# An antibody Fv against an Allobaculum HTH domain protein

The target was a helix-turn-helix (HTH) domain-containing protein from Allobaculum, possibly just one domain of it. The site spanned an early helix, the loop and short strand after it, and residues further along the chain.

Target sequence: MNRNRFSEEQMTALAANPYTKAVFPTTIKFTDEFKAEFLRLYNQGCFPREIFVKLGYDPKIIGESRMSNTAYLISQSRKRHVIKEMKWPDWKAKSGHCAKSSIR

Starting Fv: VH: EVQLVESGGGLVQPGGSLRLSCAASGFPVYNVYIHWVRQAPGKGLEWVASIYRGLSGTSYADSVKGRFTISADTSKNTAYLQMNSLRAEDTAVYYCAREVSYYVSDYTLIRMLLYWGQGTLVTVSS VL: DIQMTQSPSSLSASVGDRVTITCRASQSIYSSLAWYQQKPGKAPKLLIYSASILQSGVPSRFSGSRSGTDFTLTISSLQPEDFATYYCQQGYGDTPITFGQGTKVEIK

Computed backbone of the complex, before any changes:
């Protein structure tokens, strides 16, 4: 098994998350809904690892390198993306304030 | 937790109509493939229809094309199967199921029905 | 459409027996094959995906294998809770999902 490859068991777990758009042996693609919610939490001061956990991902499966790279790419792309107003069923807890960086 | 709950089954006369519901919890229905699979009494499983991201993502088995319509209401997180012009051979337990899928290569997709509801019985009889 | 020919349609076996069920695809589907167990009055339950990978929580006495377009589900030592009907399912590409006709495993 390649160091940076997902096992098929890992790919099944990733694919079961509705924020996942597609899973390949070396790559995970996220939905626009994931990217929007990720950015919202990131701008509130949540660390990338916390955001992945809040959105239902196991950091050990994703890996620290992918989590950091995802945060970088999403934060860079916010200048070029129009966040579409789309009704999205909120199947997770509504308030996403990060304890480390939020007023409490 | 992921759950699917079917409802709307019952007794209906040939030529009649019925609408089945698949209420989902633990995930948004819009971003996954939802399937209807039916099973006539004492018989095997038969795929009926699927939906992904609205009407442009619908598919139907030949046996139901033109009679059945699959849809989803994201505000209720529910998929529907509208069944018209029902026939005796449509008598079955109808399951909704959620697909999980991933690629093992650029050209090879693994697709499985990981989550199933409990089923709802449709009886088409005079 | 891709046809899945499943055999046998039924079998009788005793607790402890080794049971083998086969499916043949009408064309190459690579490893895009799943196996399901169904007990009376219940929905199907996924056992195996990608031809040979055990779903989480499924006992290790279940195994799957592939040789070309022939797929096999094996139960190495049949248990009382394994009396059920088994289905294979292909999910190749964007083709319509199709199932084998099922194999009923009954107590001898």
């Amino acid at each position: 098994m390649n160091r940076n490859r997902f096992s098929e068991e890992q790919m099944t777990a990733l694919a079961a998350n509705p924020y996942t758009k597609a899973v390949f042996p070396t790559t995970i693609k996220f939905t626009d809904e994931f990217k929007a919610e990720f950015l919202r939490l990131y701008n509130q001061g949540c660390f990338p690892r916390e955001i992945f956990v809040k959105l239902g991902y196991d950091p050990k499966i994703i890996g620290e390198s992918r989590m950091s790279n995802t945060a970088y790419l999403i934060s860079q792309s916010r200048k070029r993306h129009v966040i579409k107003e789309m009704k999205w069923p909120d199947w997770k807890a509504k308030s996403g304030h990060c304890a480390k960086s939020s007023i409490r | 937790e992921v759950q699917l709950v079917e409802s709307g089954g019952g007794l209906v006369q040939p030529g009649g109509s019925l609408r089945l519901s698949c209420a989902a919890s633990g995930f948004p229905v819009y971003n996954v493939y939802i399937h209807w699979v039916r099973q006539a009494p004492g018989k095997g499983l038969e795929w009926v229809a699927s939906i992904y991201r609205g009407l442009s993502g619908t598919s139907y088995a030949d046996s139901v094309k033109g009679r059945f319509t699959i849809s989803a209401d994201t505000s209720k997180n529910t998929a529907y199967l509208q069944m018209n012009s029902l026939r005796a051979e449509d008598t079955a337990v109808y399951y909704c199921a959620r697909e999980v899928s991933y690629y093992v290569s650029d050209y090879t997709l693994i697709r499985m029905l990981l989550y199933w509801g409990q089923g709802t019985l449709v009886t088409v009889s005079s | 459409d891709i046809q899945m020919t499943q055999s046998p349609s039924s079998l009788s076996a005793s607790v402890g027996d080794r049971v083998t069920i086969t499916c043949r695809a009408s064309q190459s589907i690579y490893s895009s094959l799943a196996w399901y167990q169904q007990k009376p009055g219940k929905a199907p339950k996924l056992l195996i995906y990608s031809a040979s990978i055990l779903q989480s929580g499924v006992p290790s006495r279940f195994s799957g294998s592939r040789s070309g377009t022939d797929f096999t589900l094996t139960i190495s030592s049949l248990q009382p809770e394994d009396f059920a009907t088994y289905y294979c399912q292909q999910g190749y590409g964007d083709t319509p999902i199709t199932f084998g006709q099922g194999t009923k495993v009954e107590i001898k």

All structures and outcomes here were computed, and none was measured in a laboratory. Numbering runs sequentially along each chain. Fv residues are marked heavy or light, and unmarked residues are the target's. Each step was compared with the parent sequence, the best design up to that point.

## Heavy CDR1 and CDR3

The first step was heavy N31V + M112N. Heavy N31 had hydrogen-bonded to E33, while heavy M112 only grazed T12. Computed binding was much weaker, and the variant could not be placed reliably on the target. Valine cannot make that side-chain hydrogen bond, but either edit could have been responsible.

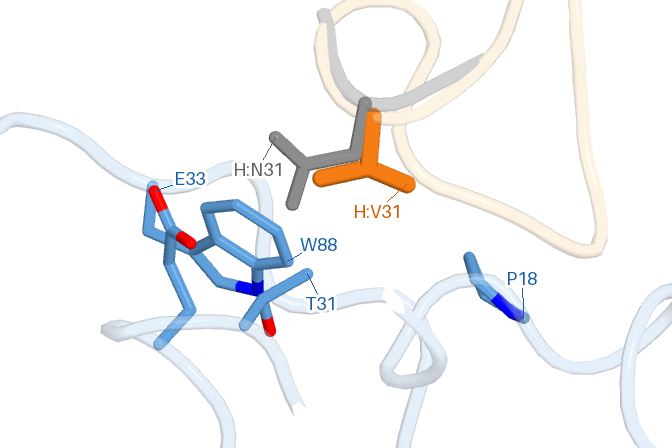
Heavy N31V overlaid on the parent pose near P18, T31, E33 and W88, with the old side chain gray, the new one orange and target residues blue. Each close-up shows one of several predicted models, with close polar atoms joined by dashes; the text follows the consensus of the predictions, so the two can differ.

Next came heavy V32Y + V104I. Heavy V32 had no consistent contact, and heavy V104 lay against E8. This variant was predicted to bind worse. The tyrosine reached P18 and hydrogen-bonded to the N17 backbone, the isoleucine stayed on E8, and heavy S25 met D90. However, heavy V100 lost A16, so the added bulk may have shifted CDR3 on the helix.

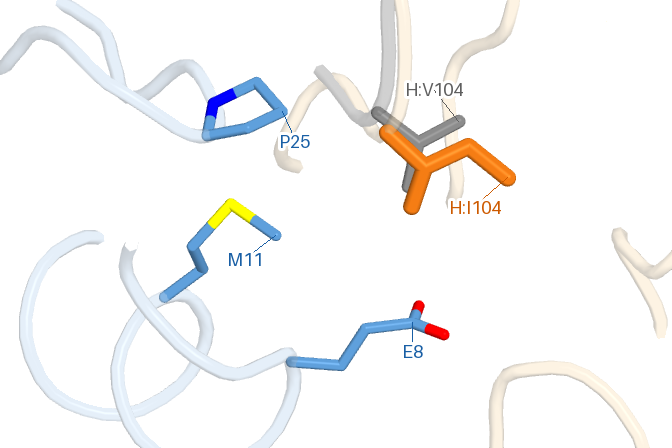
Heavy V104I beside E8, M11 and P25.

Heavy F27Y + N31A changed a ring resting on P18 and the amide bonded to E33. The pair appeared beneficial to predicted binding and became the parent sequence. Heavy Y27 touched both P18 and W91, and heavy A31 met W88. Heavy V32 also settled against P18, and heavy R98 against A16. Broader nonpolar contact plausibly outweighed the lost hydrogen bond, though neither edit was tested alone.

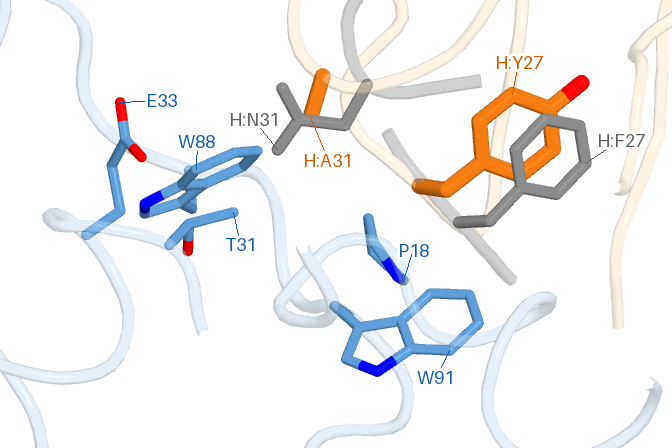
Heavy N31A and F27Y with P18, T31, E33, W88 and W91.

In heavy P28F + S105Y, the proline had sat among P18, W88 and P89, while the serine had no regular partner. The model suggested far lower affinity. Heavy F28 touched K87 and P89 but neither P18 nor W88, and heavy Y105 merely brushed R5 and P25. The compact, rigid proline probably suited that spot better than a projecting ring.

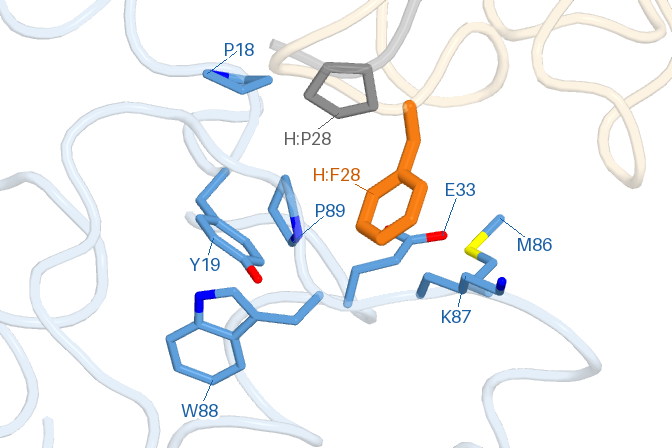
Heavy P28F among P18, Y19, E33 and M86 through P89.

Heavy Y30F + S105E took the hydroxyl from a tyrosine lying on M86 and put a charge in place of the unengaged serine. The variant was expected to bind less strongly. Heavy E105 formed a salt bridge with R5, and heavy Y107 reached F24, but heavy F30 left the target and heavy V32 lost P18. The CDR3 gains apparently did not make up for a looser CDR1.

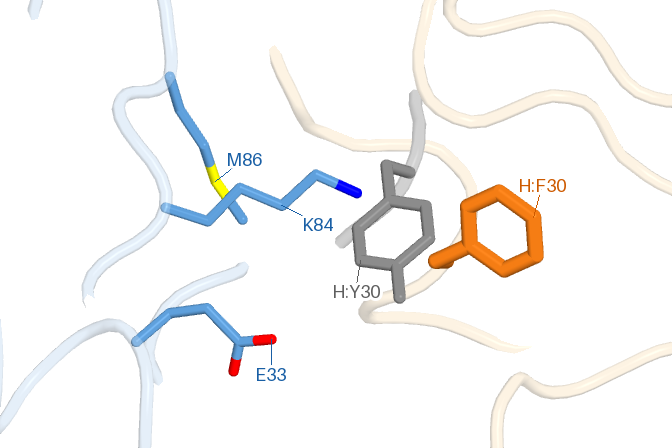
Heavy Y30F near E33, K84 and M86.

## The face of the E8–A16 helix

Light Y49G + S50V replaced a framework tyrosine that lay against T12 and hydrogen-bonded to it, and a serine hydrogen-bonded to E8. Given these edits, the Fv was predicted to bind far worse. No dependable complex emerged. Removing both hydroxyls and the ring probably cost the light chain much of its hold on the helix.

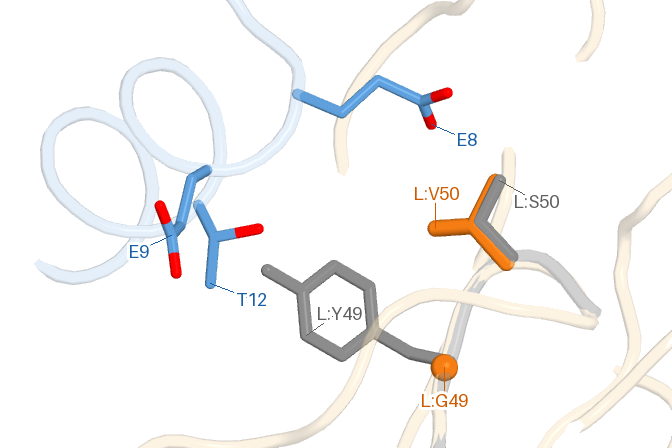
Light Y49G and S50V overlaid on the parent pose beside E8, E9 and T12.

Heavy A31Y + V100S followed. The alanine had touched W88, and the valine had covered A15 and A16. Computed binding fell sharply, and the pose was too uncertain to read contacts from. Serine would cover two alanine methyl groups poorly, and tyrosine may have crowded W88, but these effects could not be separated.

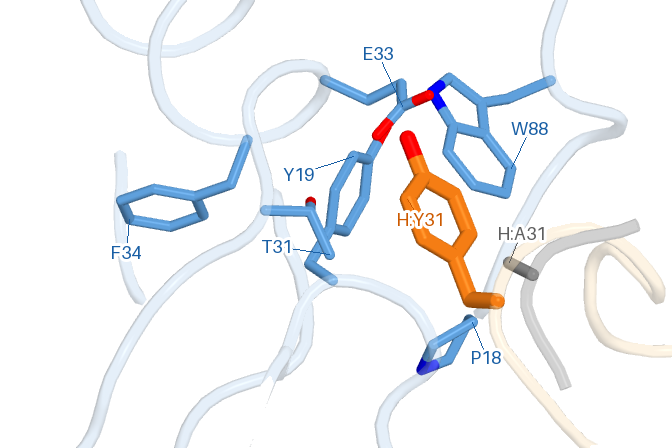
Heavy A31Y overlaid on the parent pose near P18, Y19, T31, E33, F34 and W88.

Heavy S105G + light Y49R altered the free serine and, again, the tyrosine on T12. This variant was predicted to bind much worse, with no trustworthy placement. Arginine might seem suited to the nearby acidic E8 and E9, but it may have replaced the ring on T12 poorly. The glycine could also have loosened CDR3.

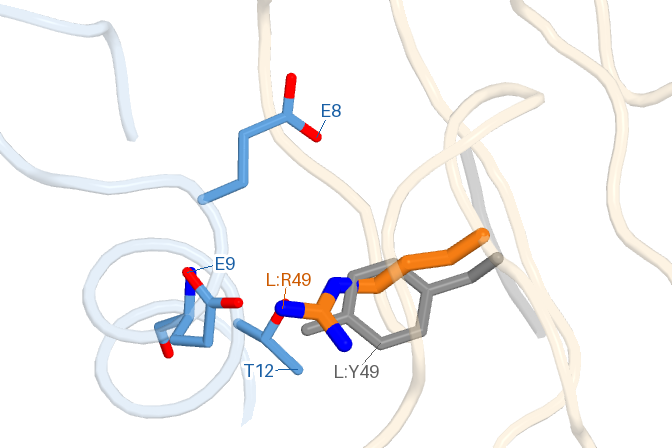
Light Y49R near E8, E9 and T12.

## Around P18, E33 and W88

In heavy Y30W + R98L, the tyrosine had rested on M86, and the arginine had lain against A16 and hydrogen-bonded to its backbone. The edits appeared detrimental to modelled binding. Heavy W30 touched M86 and W88, while heavy L98 had no lasting contact. Heavy Y27 took over the packing and backbone bond at A16, and heavy A31 reached P18, but heavy P28 lost P89 and heavy V32 lost P18. The rearranged CDR1 seemed an incomplete substitute for the arginine.

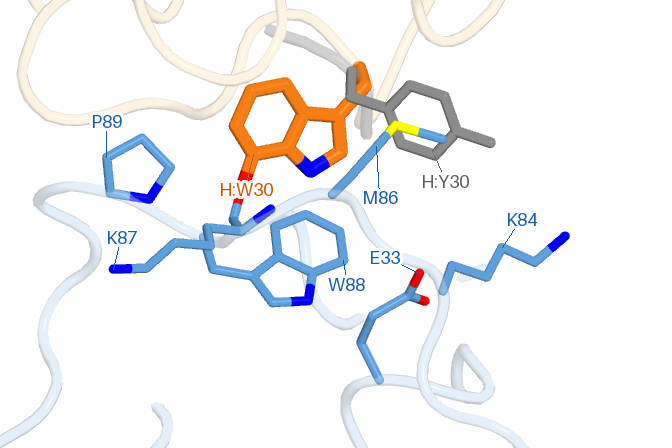
Heavy Y30W with E33, K84 and M86 through P89.

Heavy A31L + S105D enlarged the alanine next to W88 and made the uncommitted serine acidic. The model suggested higher affinity, and this became the parent sequence. Heavy L31 spanned P18, E33 and W88, whereas heavy D105 only skimmed F24 and P25. The contacts pointed to leucine filling the space well, with more reach than valine and more flexibility than tyrosine, but the aspartate may have contributed.

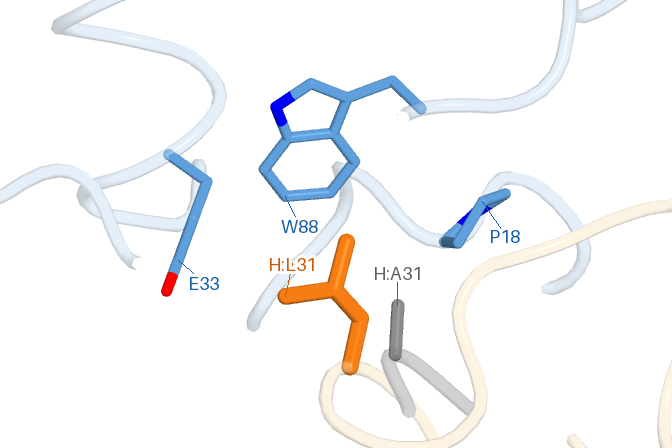
Heavy A31L with P18, E33 and W88.

Heavy Y30R + light Y49F changed the tyrosines on M86 and T12, respectively. The variant was expected to bind less strongly. Heavy R30 left M86 for a salt bridge with E33, while heavy R53 lost its own bridge to E33 and bonded to the T20 backbone instead. Light F49 stayed against T12 without the hydrogen bond. In effect, one salt bridge was traded for another while two useful-looking contacts disappeared.

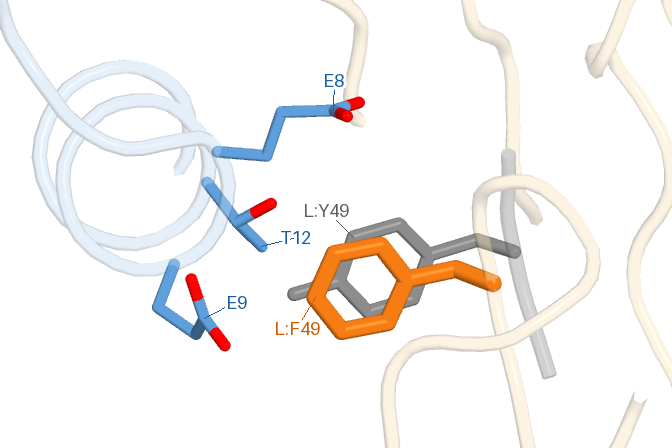
Light Y49F beside E8, E9 and T12.

Heavy P28T + R53H replaced the proline against P18 and W88 and the CDR2 arginine paired with E33. With these edits, the Fv was predicted to bind worse. Heavy T28 made only glancing contacts, and heavy H53, shorter and mostly uncharged, made no stable ones. Heavy V2 gained W91, but heavy L31 lost P18 and E33, suggesting that CDR1 had slipped.

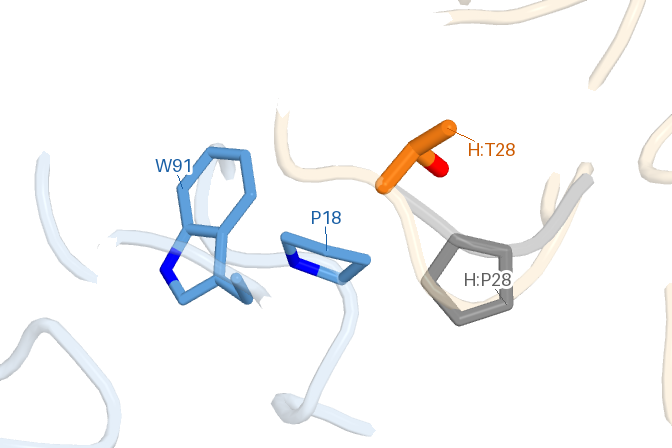
Heavy P28T near P18 and W91, with the parent Fv overlaid on the new pose.

## The helix and the W91 edge

In heavy Y102N + D105W, the tyrosine had lain along E8, M11 and T12 and hydrogen-bonded to E8, while the aspartate had hardly met F24 and P25. Computed binding was far weaker, and no convincing pose remained. Asparagine could not cover the same length of helix, a likely cause, although the bulky tryptophan may also have interfered.

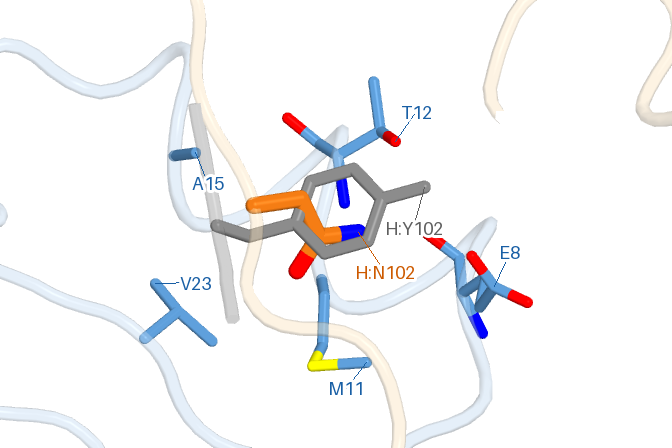
Heavy Y102N overlaid on the parent pose near E8, M11, T12, A15 and V23.

Heavy G26I + Y33I changed a glycine that just reached W91 and a tyrosine with no persistent target contact. This variant was predicted to bind better and became the parent sequence. Heavy I26 hydrogen-bonded to W91 through its own backbone, while heavy I33 stayed clear of the target. Replacing the flexible glycine may have steadied the loop, though an indirect effect of heavy I33 was also possible.

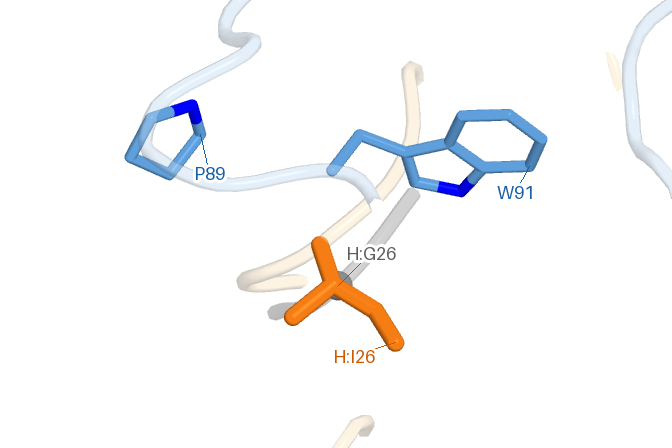
Heavy G26I near P89 and W91.

Heavy V100M + light I53R replaced the valine over A15 and A16 and the isoleucine against E8 and E9. The pair appeared strongly detrimental to predicted binding. Light R53 formed salt bridges with both glutamates, and heavy M100 extended to T12. Meanwhile heavy Y102 and light Y49 both lost T12, including the latter's hydrogen bond. The longer side chains probably displaced the tyrosines, at a cost the charge pairing did not cover.

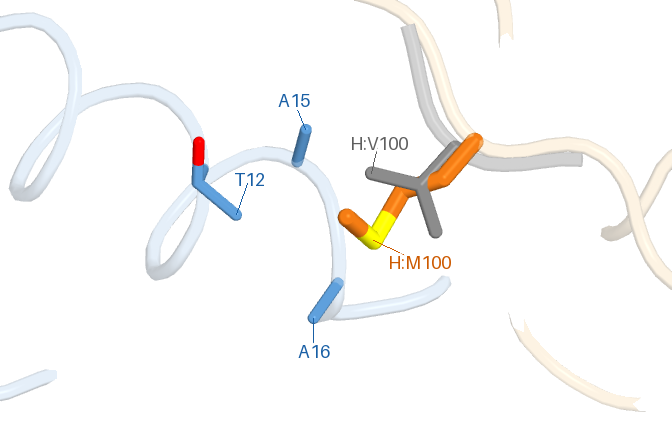
Heavy V100M beside T12, A15 and A16.

## The interface as a whole

The best design carried heavy G26I + F27Y + N31L + Y33I + S105D. It was predicted to bind far better than the starting Fv, with a confidently modelled interface.

Final Fv: VH: EVQLVESGGGLVQPGGSLRLSCAASIYPVYLVIIHWVRQAPGKGLEWVASIYRGLSGTSYADSVKGRFTISADTSKNTAYLQMNSLRAEDTAVYYCAREVSYYVDDYTLIRMLLYWGQGTLVTVSS VL: DIQMTQSPSSLSASVGDRVTITCRASQSIYSSLAWYQQKPGKAPKLLIYSASILQSGVPSRFSGSRSGTDFTLTISSLQPEDFATYYCQQGYGDTPITFGQGTKVEIK

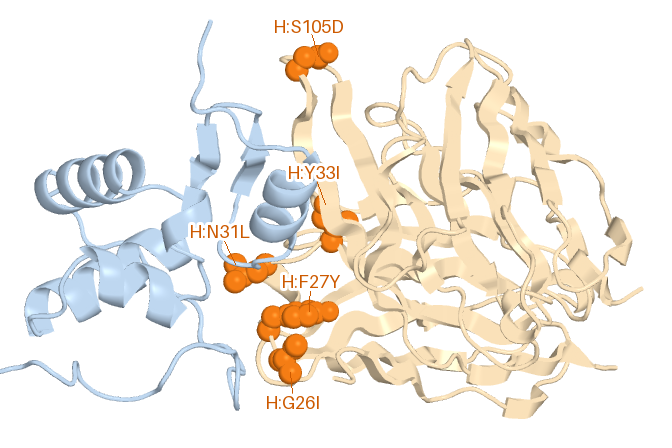
The final complex, with the target pale blue, the Fv pale orange and side chains that differ from the start as orange spheres.

On the target helix, the predictions favored tyrosines at heavy 102 and light 49, each providing a ring and a hydrogen bond. They also favored compact valine at heavy 100 over A15 and A16, and arginine at heavy 98 for the A16 backbone. Light S50, light I53 and heavy V104 surrounded E8, while heavy Y103 paired backbone to backbone with V23 and lay against F24.

Around P18 and W88, they favored close, largely nonpolar contact: tyrosine at heavy 27, proline at 28, leucine at 31 and valine at 32. Heavy Y30 covered K84 and M86, heavy R53 paired with E33, and the heavy I26 backbone held W91.

Because edits always came in pairs, these preferences remain inferences. The predictions argued against replacing the tyrosines on the helix, putting large rings at heavy 28, 31 or 32, and adding salt bridges at the expense of existing packing.